The starting design is an antibody Fv modelled against the B5 domain of the phenylalanine--tRNA ligase beta subunit from Anaplasma marginale. All structures and outcomes here are computed, not measured, and real binding may differ.

Target: SEGRVISFNPDSVGVIGSVEIEREEILRILTALGFDVNADKDRQWEVSVPSWRLADVRSSFDVVEEVLRMHGYDKVQE

Starting design: VH: EVKLVESGGGLVKPGGSLKLSCAASGFTFSSYFMSWVRQSPEKRLEWVAEVTQGGGKTYYPDTVTGRFTISRDNAKNILYLEMSSLRSEDTAMYYCTRNGSSPDSLGTFEYWGQGTLVTVSA VL: DILLTQSPASLSASVGETVTITCRASENVDYLLAWYQQKQGKSPQLLVYNADILAEGVPSRFSGSGSDTQFSLKINTLQPEDFGTYYCQHSYDSPLTFGGGTKLEIK

The predicted pose of the binder on its target:
């Protein structure tokens, strides 16, 4: 099948978003959003993009954006 | 202008200890990963430590794990490298570096100081 | 550990020539390969990151290419200030490692 695997460093989420976020939470968020995540490496995780997201999740920046968007949404849910 | 100034190098005997400092200016220090990279007398480059922007995670190669500790003081804009159990193969010029800030450049060393020399000799 | 093998180890060239330096990775590093230039007596400086993106202020006569395990740095129309040592470096996994360097000398 035509899948997309994106490599990114999960620590970049905190750098780009100017927030403190644990790798475990990043993994939780991505998994909840339907991504398959291979987090075996210390630096680069491999994120398999589900078929319904191929049009809008194309790069490591998009993956970071998805985590930051969901992280902000979770903070508002009270 | 980004400026990184290392200090604390010197001559030390095997088994000894040193603490290196790197004073940073010209950028928001607490927004960047920082690293130490050393260059041997044979001119080989080796990454030896990295710390996240808040100091919460550190990374080391096996060659220095357990002997070197990277840390940072974001209030003072200083990066540190504590070195213990020093060996002759630790003799090198030690550079303070600022890592990249994008998802794809965090492991890239964008700016380098001039270095501080550590010599480990009996 | 991911090993980076640079070739050639040294290269002599004249001003105005075009040269290519290669870096081979022992494992797939995707596009996460950087190039550094070190002039005699100075600290290294970033030239290229992500295989083919020039760092700020780097002249367009430099170009990077490649992916996965095979990478090249090309220097068009060599200038006197281009002589020195060039290193590749990957950031795909820990430990971050450098190539052994390529020394570019005049004639």
């Amino acid at each position: 099948s035509e899948g997309r695997v994106i490599s990114f460093n999960p620590d970049s989420v905190g750098v780009i978003g100017s927030v403190e976020i644990e790798r475990e939470e990043i993994l939780r968020i991505l998994t909840a959003l339907g991504f398959d995540v291979n987090a075996d490496k210390d630096r680069q995780w491999e994120v398999s993009v589900p078929s319904w997201r191929l049009a809008d999740v194309r790069s490591s920046f998009d993956v970071v954006e998805e985590v930051l968007r969901m992280h902000g949404y979770d903070k508002v849910q009270e | 202008e980004v400026k990184l100034v290392e200090s604390g190098g010197g001559l030390v005997k095997p088994g000894g200890s040193l603490k290196l400092s790197c004073a940073a200016s010209g950028f928001t220090f607490s927004s960047y990963f920082m690293s130490w990279v050393r260059q041997s007398p044979e001119k080989r480059l080796e990454w030896v430590a990295e710390v996240t922007q808040g100091g919460g995670k550190t990374y080391y190669p096996d060659t220095v794990t357990g002997r070197f500790t990277i840390s940072r003081d974001n209030a003072k804009n200083i990066l540190y490298l504590e070195m213990s159990s020093l060996r002759s193969e630790d003799t090198a010029m030690y550079y303070c570096t600022r890592n990249g800030s994008s998802p794809d450049s965090l492991g890239t060393f964008e700016y380098w100081g001039q270095g501080t020399l550590v010599t480990v000799s009996a | 550990d991911i090993l980076l093998t640079q070739s050639p180890a040294s290269l002599s060239a004249s001003v105005g020539e075009t040269v290519t330096i290669t870096c081979r990775a022992s494992e797939n590093v995707d596009y996460l390969l950087a190039w550094y230039q070190q002039k005699q007596g100075k600290s290294p400086q970033l030239l290229v990151y992500n295989a083919d993106i020039l760092a700020e202020g780097v002249p367009s006569r430099f170009s990077g290419s490649g992916s996965d395990t095979q990478f090249s740095l090309k220097i068009n129309t060599l200038q006197p200030e281009d002589f020195g040592t060039y290193y590749c470096q990957h950031s795909y996994d820990s430990p971050l490692t450098f190539g052994g360097g390529t020394k570019l000398e005049i004639k």

The prefixes H: and L: mark the binder's heavy and light chains, each numbered sequentially, and target residues have no prefix.

In CDR-H3, H:P103 nestles against S12, I16, F61 and V64 on the target's helices. Nearby, H:F33 and H:L106 rest on D11 and V15, and H:Y59 hydrogen-bonds to D11. CDR-L3 lies along the target loop K41, D42, R43 and Q44, where H:E50 forms a salt bridge with R43. Each design is compared with the parent sequence, the best one so far.

What happens with L:Y92I/L:S94N in CDR-L3?

Result: The design is a better predicted binder and becomes the parent sequence. L:I92 gives up tyrosine's hydrogen bond to E46 but stays against Q44, adding contact with K41 and a backbone hydrogen bond to Q44. L:N94 meets D42 and R43 as serine does, while L:D93 loses its salt bridge to K41. The backbone pairing may help, but neither swap can be credited alone.

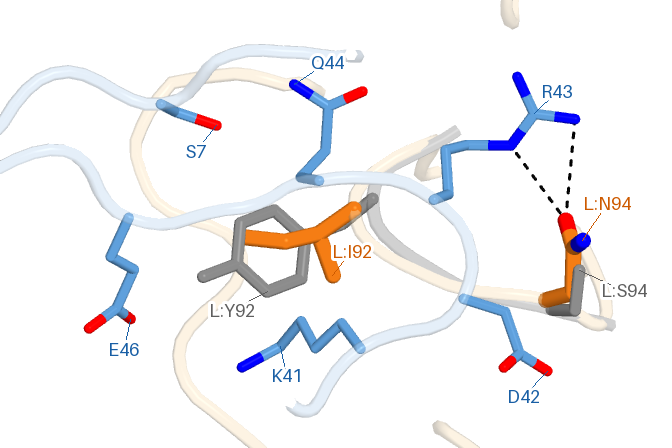
L:Y92I/L:S94N, with old side chains in gray, new ones in orange, and target residues including K41, R43 and Q44 in blue. In every panel, a dashed line is a polar contact in that particular model; only those that persist from model to model count as bonds in the text.

How about H:K57H/L:S91H, in CDR-H2 and CDR-L3?

Result: Predicted binding is about the same, so the parent sequence stays. H:H57 removes a positive charge beside R23, and L:H91, like serine, only grazes R43 and Q44. H:P103 gains contacts, but H:Y59 loses a hydrogen bond to R23 and L:N94 leaves D42, so the effects may cancel.

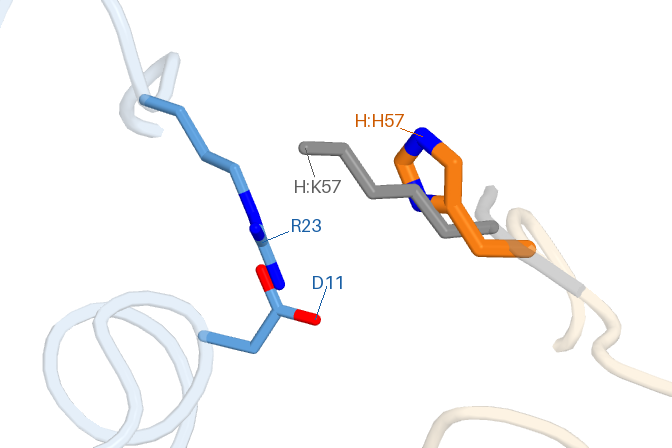
H:K57H beside target D11 and R23.

What does H:G107R do in CDR-H3?

Result: It makes a far poorer predicted binder. The glycine just brushes R43, and the variant has no reliable placement on the target. A bulky positive side chain may be hard to fit beside R43, though no contacts are available to confirm this.

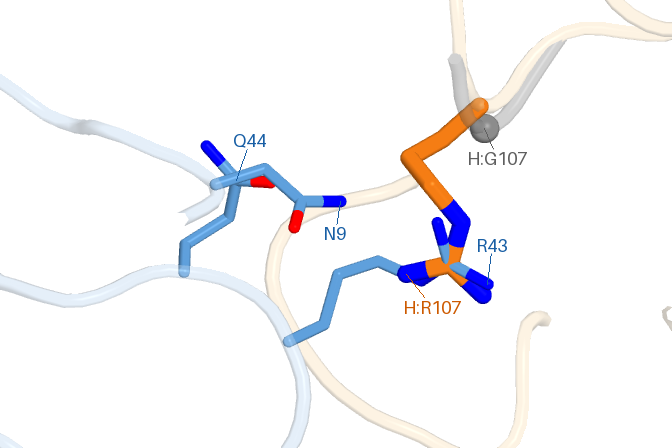
H:G107R laid onto the parent pose, with target N9, R43 and Q44.

And L:N94D, in CDR-L3?

Result: This is a far poorer predicted binder. Asparagine rests on D42 and hydrogen-bonds to R43. Aspartate forms a salt bridge with R43 but brings negative charge close to D42, and L:I92 loses contact with K41. Repulsion from D42 plausibly outweighs the new bridge.

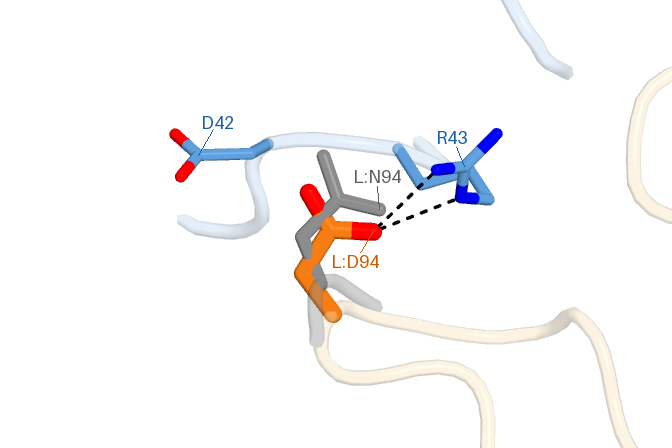
L:N94D with target D42 and R43.

How does H:S102I fare in CDR-H3?

Result: The swap yields a poorer predicted binder. Serine sits against F61, whereas isoleucine only skims I16, and the bond from H:Y59 to R23 disappears. The larger, branched side chain may not fit where serine does.

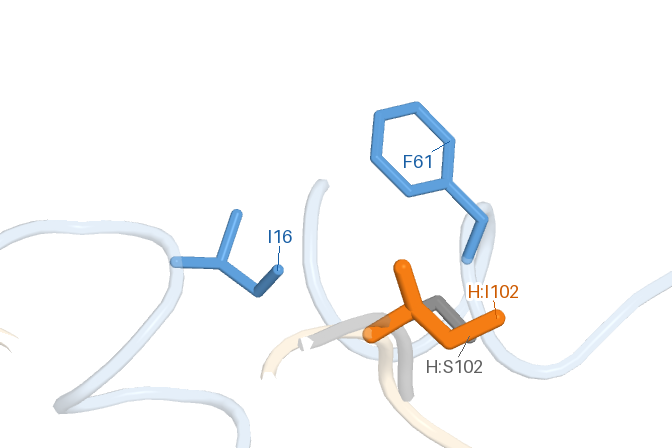
H:S102I near target I16 and F61.

What comes of H:E50I/L:N94D, in CDR-H2 and CDR-L3?

Result: The pair gives a far poorer predicted binder, with no dependable pose. Isoleucine cannot keep the salt bridge from H:E50 to R43, and aspartate replaces the asparagine that meets D42 and R43. Since L:N94D is very costly alone, the share due to H:E50I is unknown.

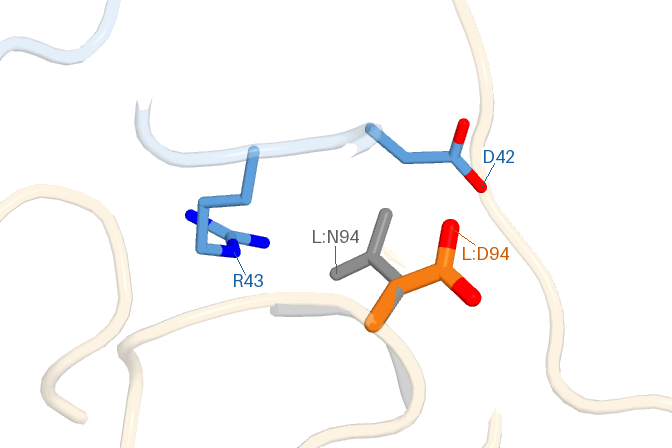
L:N94D laid onto the parent pose, beside target D42 and R43.

What about L:L96Y in CDR-L3?

Result: This design is a poorer predicted binder. Tyrosine keeps leucine's contact with R43 and adds a hydrogen bond, and H:Y59 also reaches R43, but L:N94 comes off D42. The larger ring may disturb the fit of the loop despite the added bond.

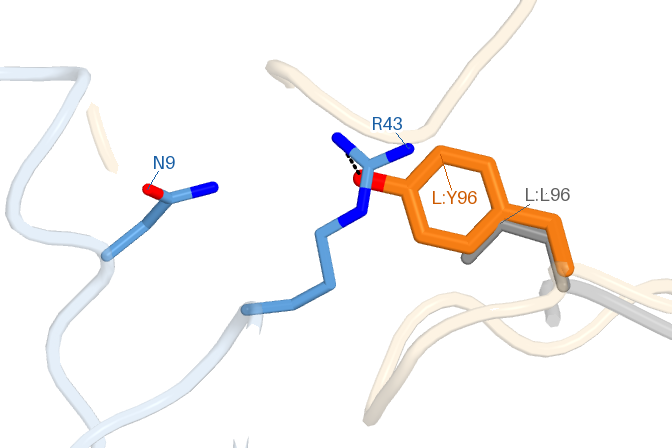
L:L96Y with target N9 and R43.

Where does H:K57Y/L:Y31F, in CDR-H2 and CDR-L1, take us?

Result: We get a far poorer predicted binder. H:Y57 removes the like charge near R23 but hardly reaches E22 or R23, and L:F31 loses tyrosine's faint contact with S7. These small changes do not explain so large a drop, and neither swap is tested alone.

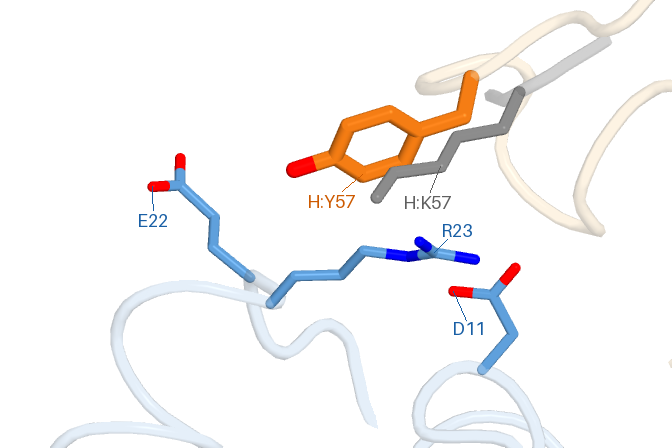
H:K57Y near target D11, E22 and R23.

What follows from H:P103F in CDR-H3?

Result: Phenylalanine makes a poorer predicted binder. It keeps proline's contacts with I16, S60 and F61 but loses S12 and V64. The hydrogen bonds from H:Q53 to the G14 backbone and from L:I92 to Q44 also go, suggesting that the big ring shifts the wider interface.

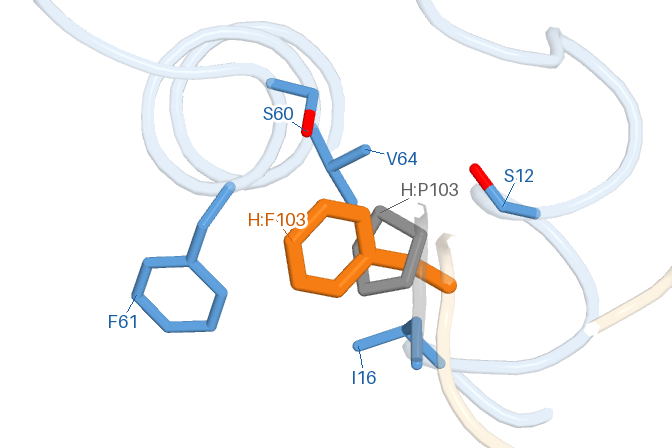
H:P103F among target S12, I16, S60, F61 and V64.

How does H:L106I play out in the same loop?

Result: Predicted binding is essentially unchanged, and the swap is not kept. Both isomers lie against N9 and S12, so either shape seems to serve. H:P103 gains a backbone hydrogen bond with N9, without evident benefit.

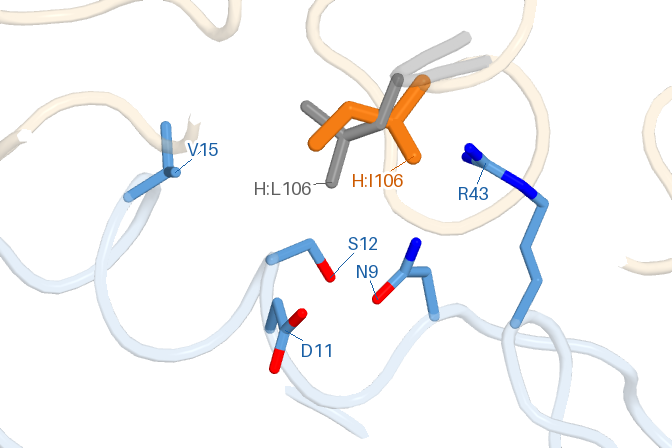
H:L106I with target residues including N9 and S12.

What is the effect of H:F33H in CDR-H1?

Result: Histidine gives a better predicted binder, which becomes the parent sequence. Phenylalanine touches D11 and V15, while histidine keeps only D11. A polar ring may suit that acidic neighbour better, although no new bond appears to account for the gain.

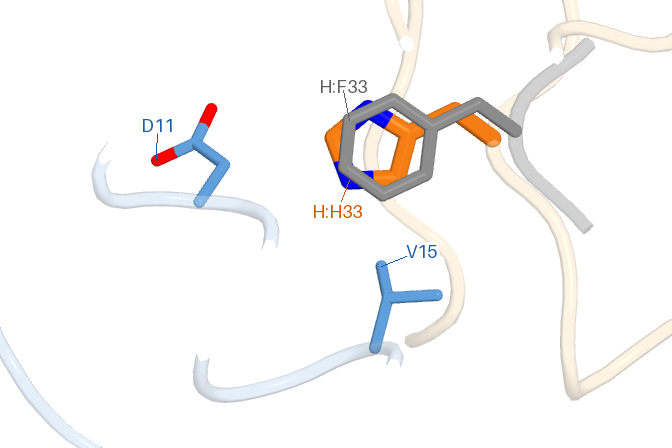
H:F33H beside target D11 and V15.

What if CDR-L3 carries L:D93Q?

Result: The design is a poorer predicted binder. Aspartate, despite the like charge of D42, leans on K41 and hydrogen-bonds to the backbone of D42 and R43. Glutamine scarcely reaches any of them. L:N94 gains a backbone hydrogen bond to D42, but H:Y59 loses its bond to R23. Aspartate's hold on the backbone seems worth the repulsion.

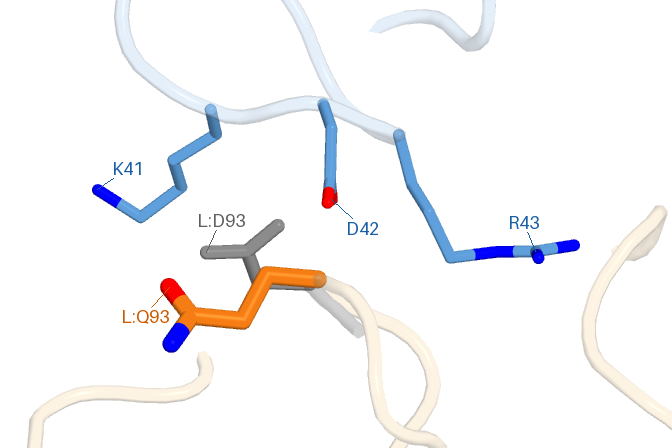
L:D93Q with target K41, D42 and R43.

How does H:Y59R behave in CDR-H2?

Result: It produces a far poorer predicted binder. Tyrosine hydrogen-bonds to both D11 and R23. Arginine makes salt bridges with D11 and D42 but lands near the positive R23 and R43, and L:I92 and L:D93 lose their bonds to the Q44 and D42 backbone. Among such mixed charges, a neutral hydroxyl probably fits more easily.

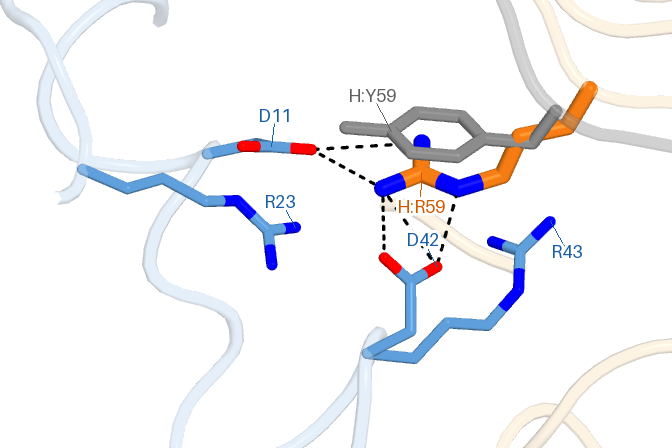
H:Y59R among target D11, R23, D42 and R43.

And H:S101P, in CDR-H3?

Result: Predicted binding holds level, and the parent sequence stands. Serine and proline both make only glancing contact with V15 and I16, consistent with a position that contributes little directly.

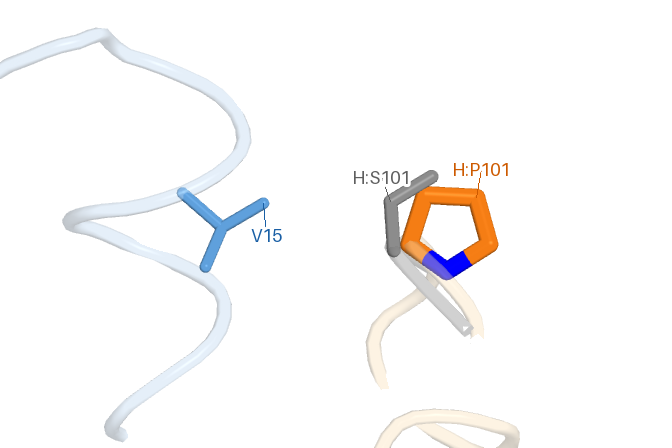
H:S101P near target V15.

What does L:D93G do in CDR-L3?

Result: Glycine leaves a far poorer predicted binder. Aspartate's contact with K41 and its bonds to the target backbone give way to a faint touch on R43. H:L106 gains V15, but L:I92 loses its backbone bond to Q44. Added flexibility may be why glycine costs more than glutamine.

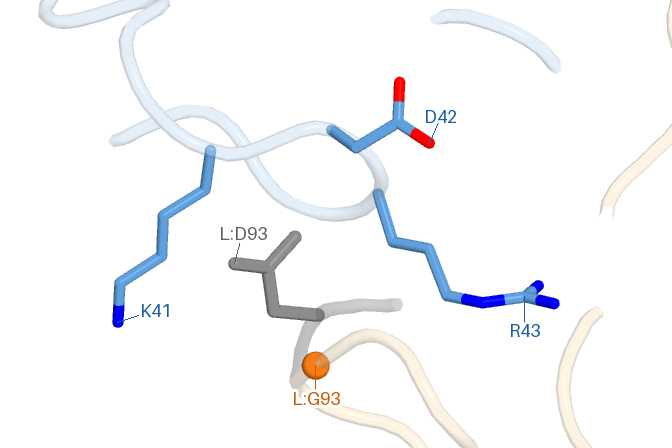
L:D93G beside target K41, D42 and R43.

How about H:P103Y in CDR-H3?

Result: This is a poorer predicted binder. Tyrosine retains I16, F61 and V64 but loses S12, S60 and proline's backbone hydrogen bond with N9. Together with the phenylalanine design, this suggests a site suited to a compact, rigid residue.

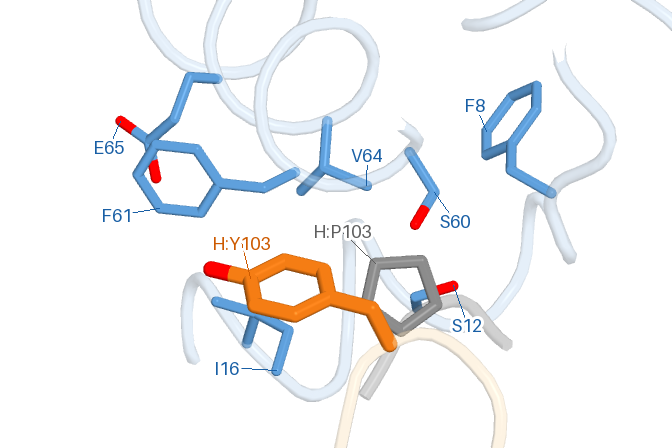
H:P103Y with target residues including S12, I16, S60, F61 and V64.

What happens with H:G100I, also in CDR-H3?

Result: The design is a better predicted binder and becomes the parent sequence. Neither glycine nor isoleucine makes lasting contact with the target, yet H:H33 now reaches V15 and H:P103 reaches F8. The effect is presumably indirect, perhaps through a steadier loop.

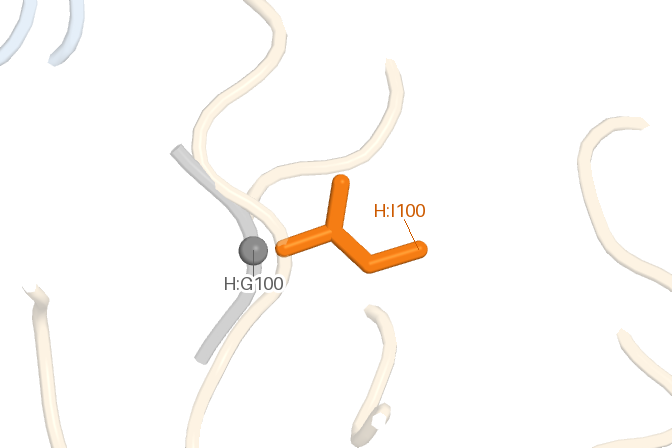
H:G100I, with no target residue close enough to be drawn.

This last design is the best overall. It carries L:Y92I/L:S94N/H:F33H/H:G100I and is a far better predicted binder than the start, with a confidently modelled interface.

Final design: VH: EVKLVESGGGLVKPGGSLKLSCAASGFTFSSYHMSWVRQSPEKRLEWVAEVTQGGGKTYYPDTVTGRFTISRDNAKNILYLEMSSLRSEDTAMYYCTRNISSPDSLGTFEYWGQGTLVTVSA VL: DILLTQSPASLSASVGETVTITCRASENVDYLLAWYQQKQGKSPQLLVYNADILAEGVPSRFSGSGSDTQFSLKINTLQPEDFGTYYCQHSIDNPLTFGGGTKLEIK

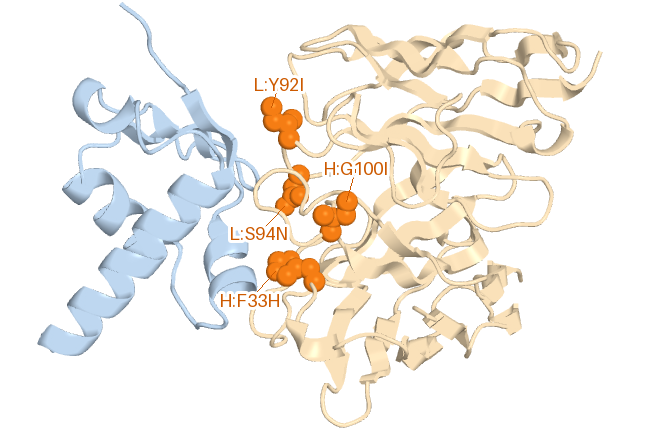
The final complex, with the target in pale blue, the binder in pale orange and the side chains that differ from the start as orange spheres.

So what does this target want from a binder? On its helices, the predictions favor compact proline at H:103, small serine at H:102 and either leucine or isoleucine at H:106, with isoleucine at H:100 away from direct contact. Around D11 they favor polar rings, histidine at H:33 and tyrosine at H:59. Along the loop from K41 to Q44, they favor L:I92, L:D93 and neutral L:N94, which combine close packing with hydrogen bonds, while H:E50 and L:L96 remain against R43.

The predictions argue against aromatic rings at H:103, tyrosine at L:96, arginine at H:59 or H:107, aspartate at L:94, and giving up the aspartate at L:93. Positive and negative residues sit side by side on this target, so a charge that gains a salt bridge with one can be repelled by its neighbour.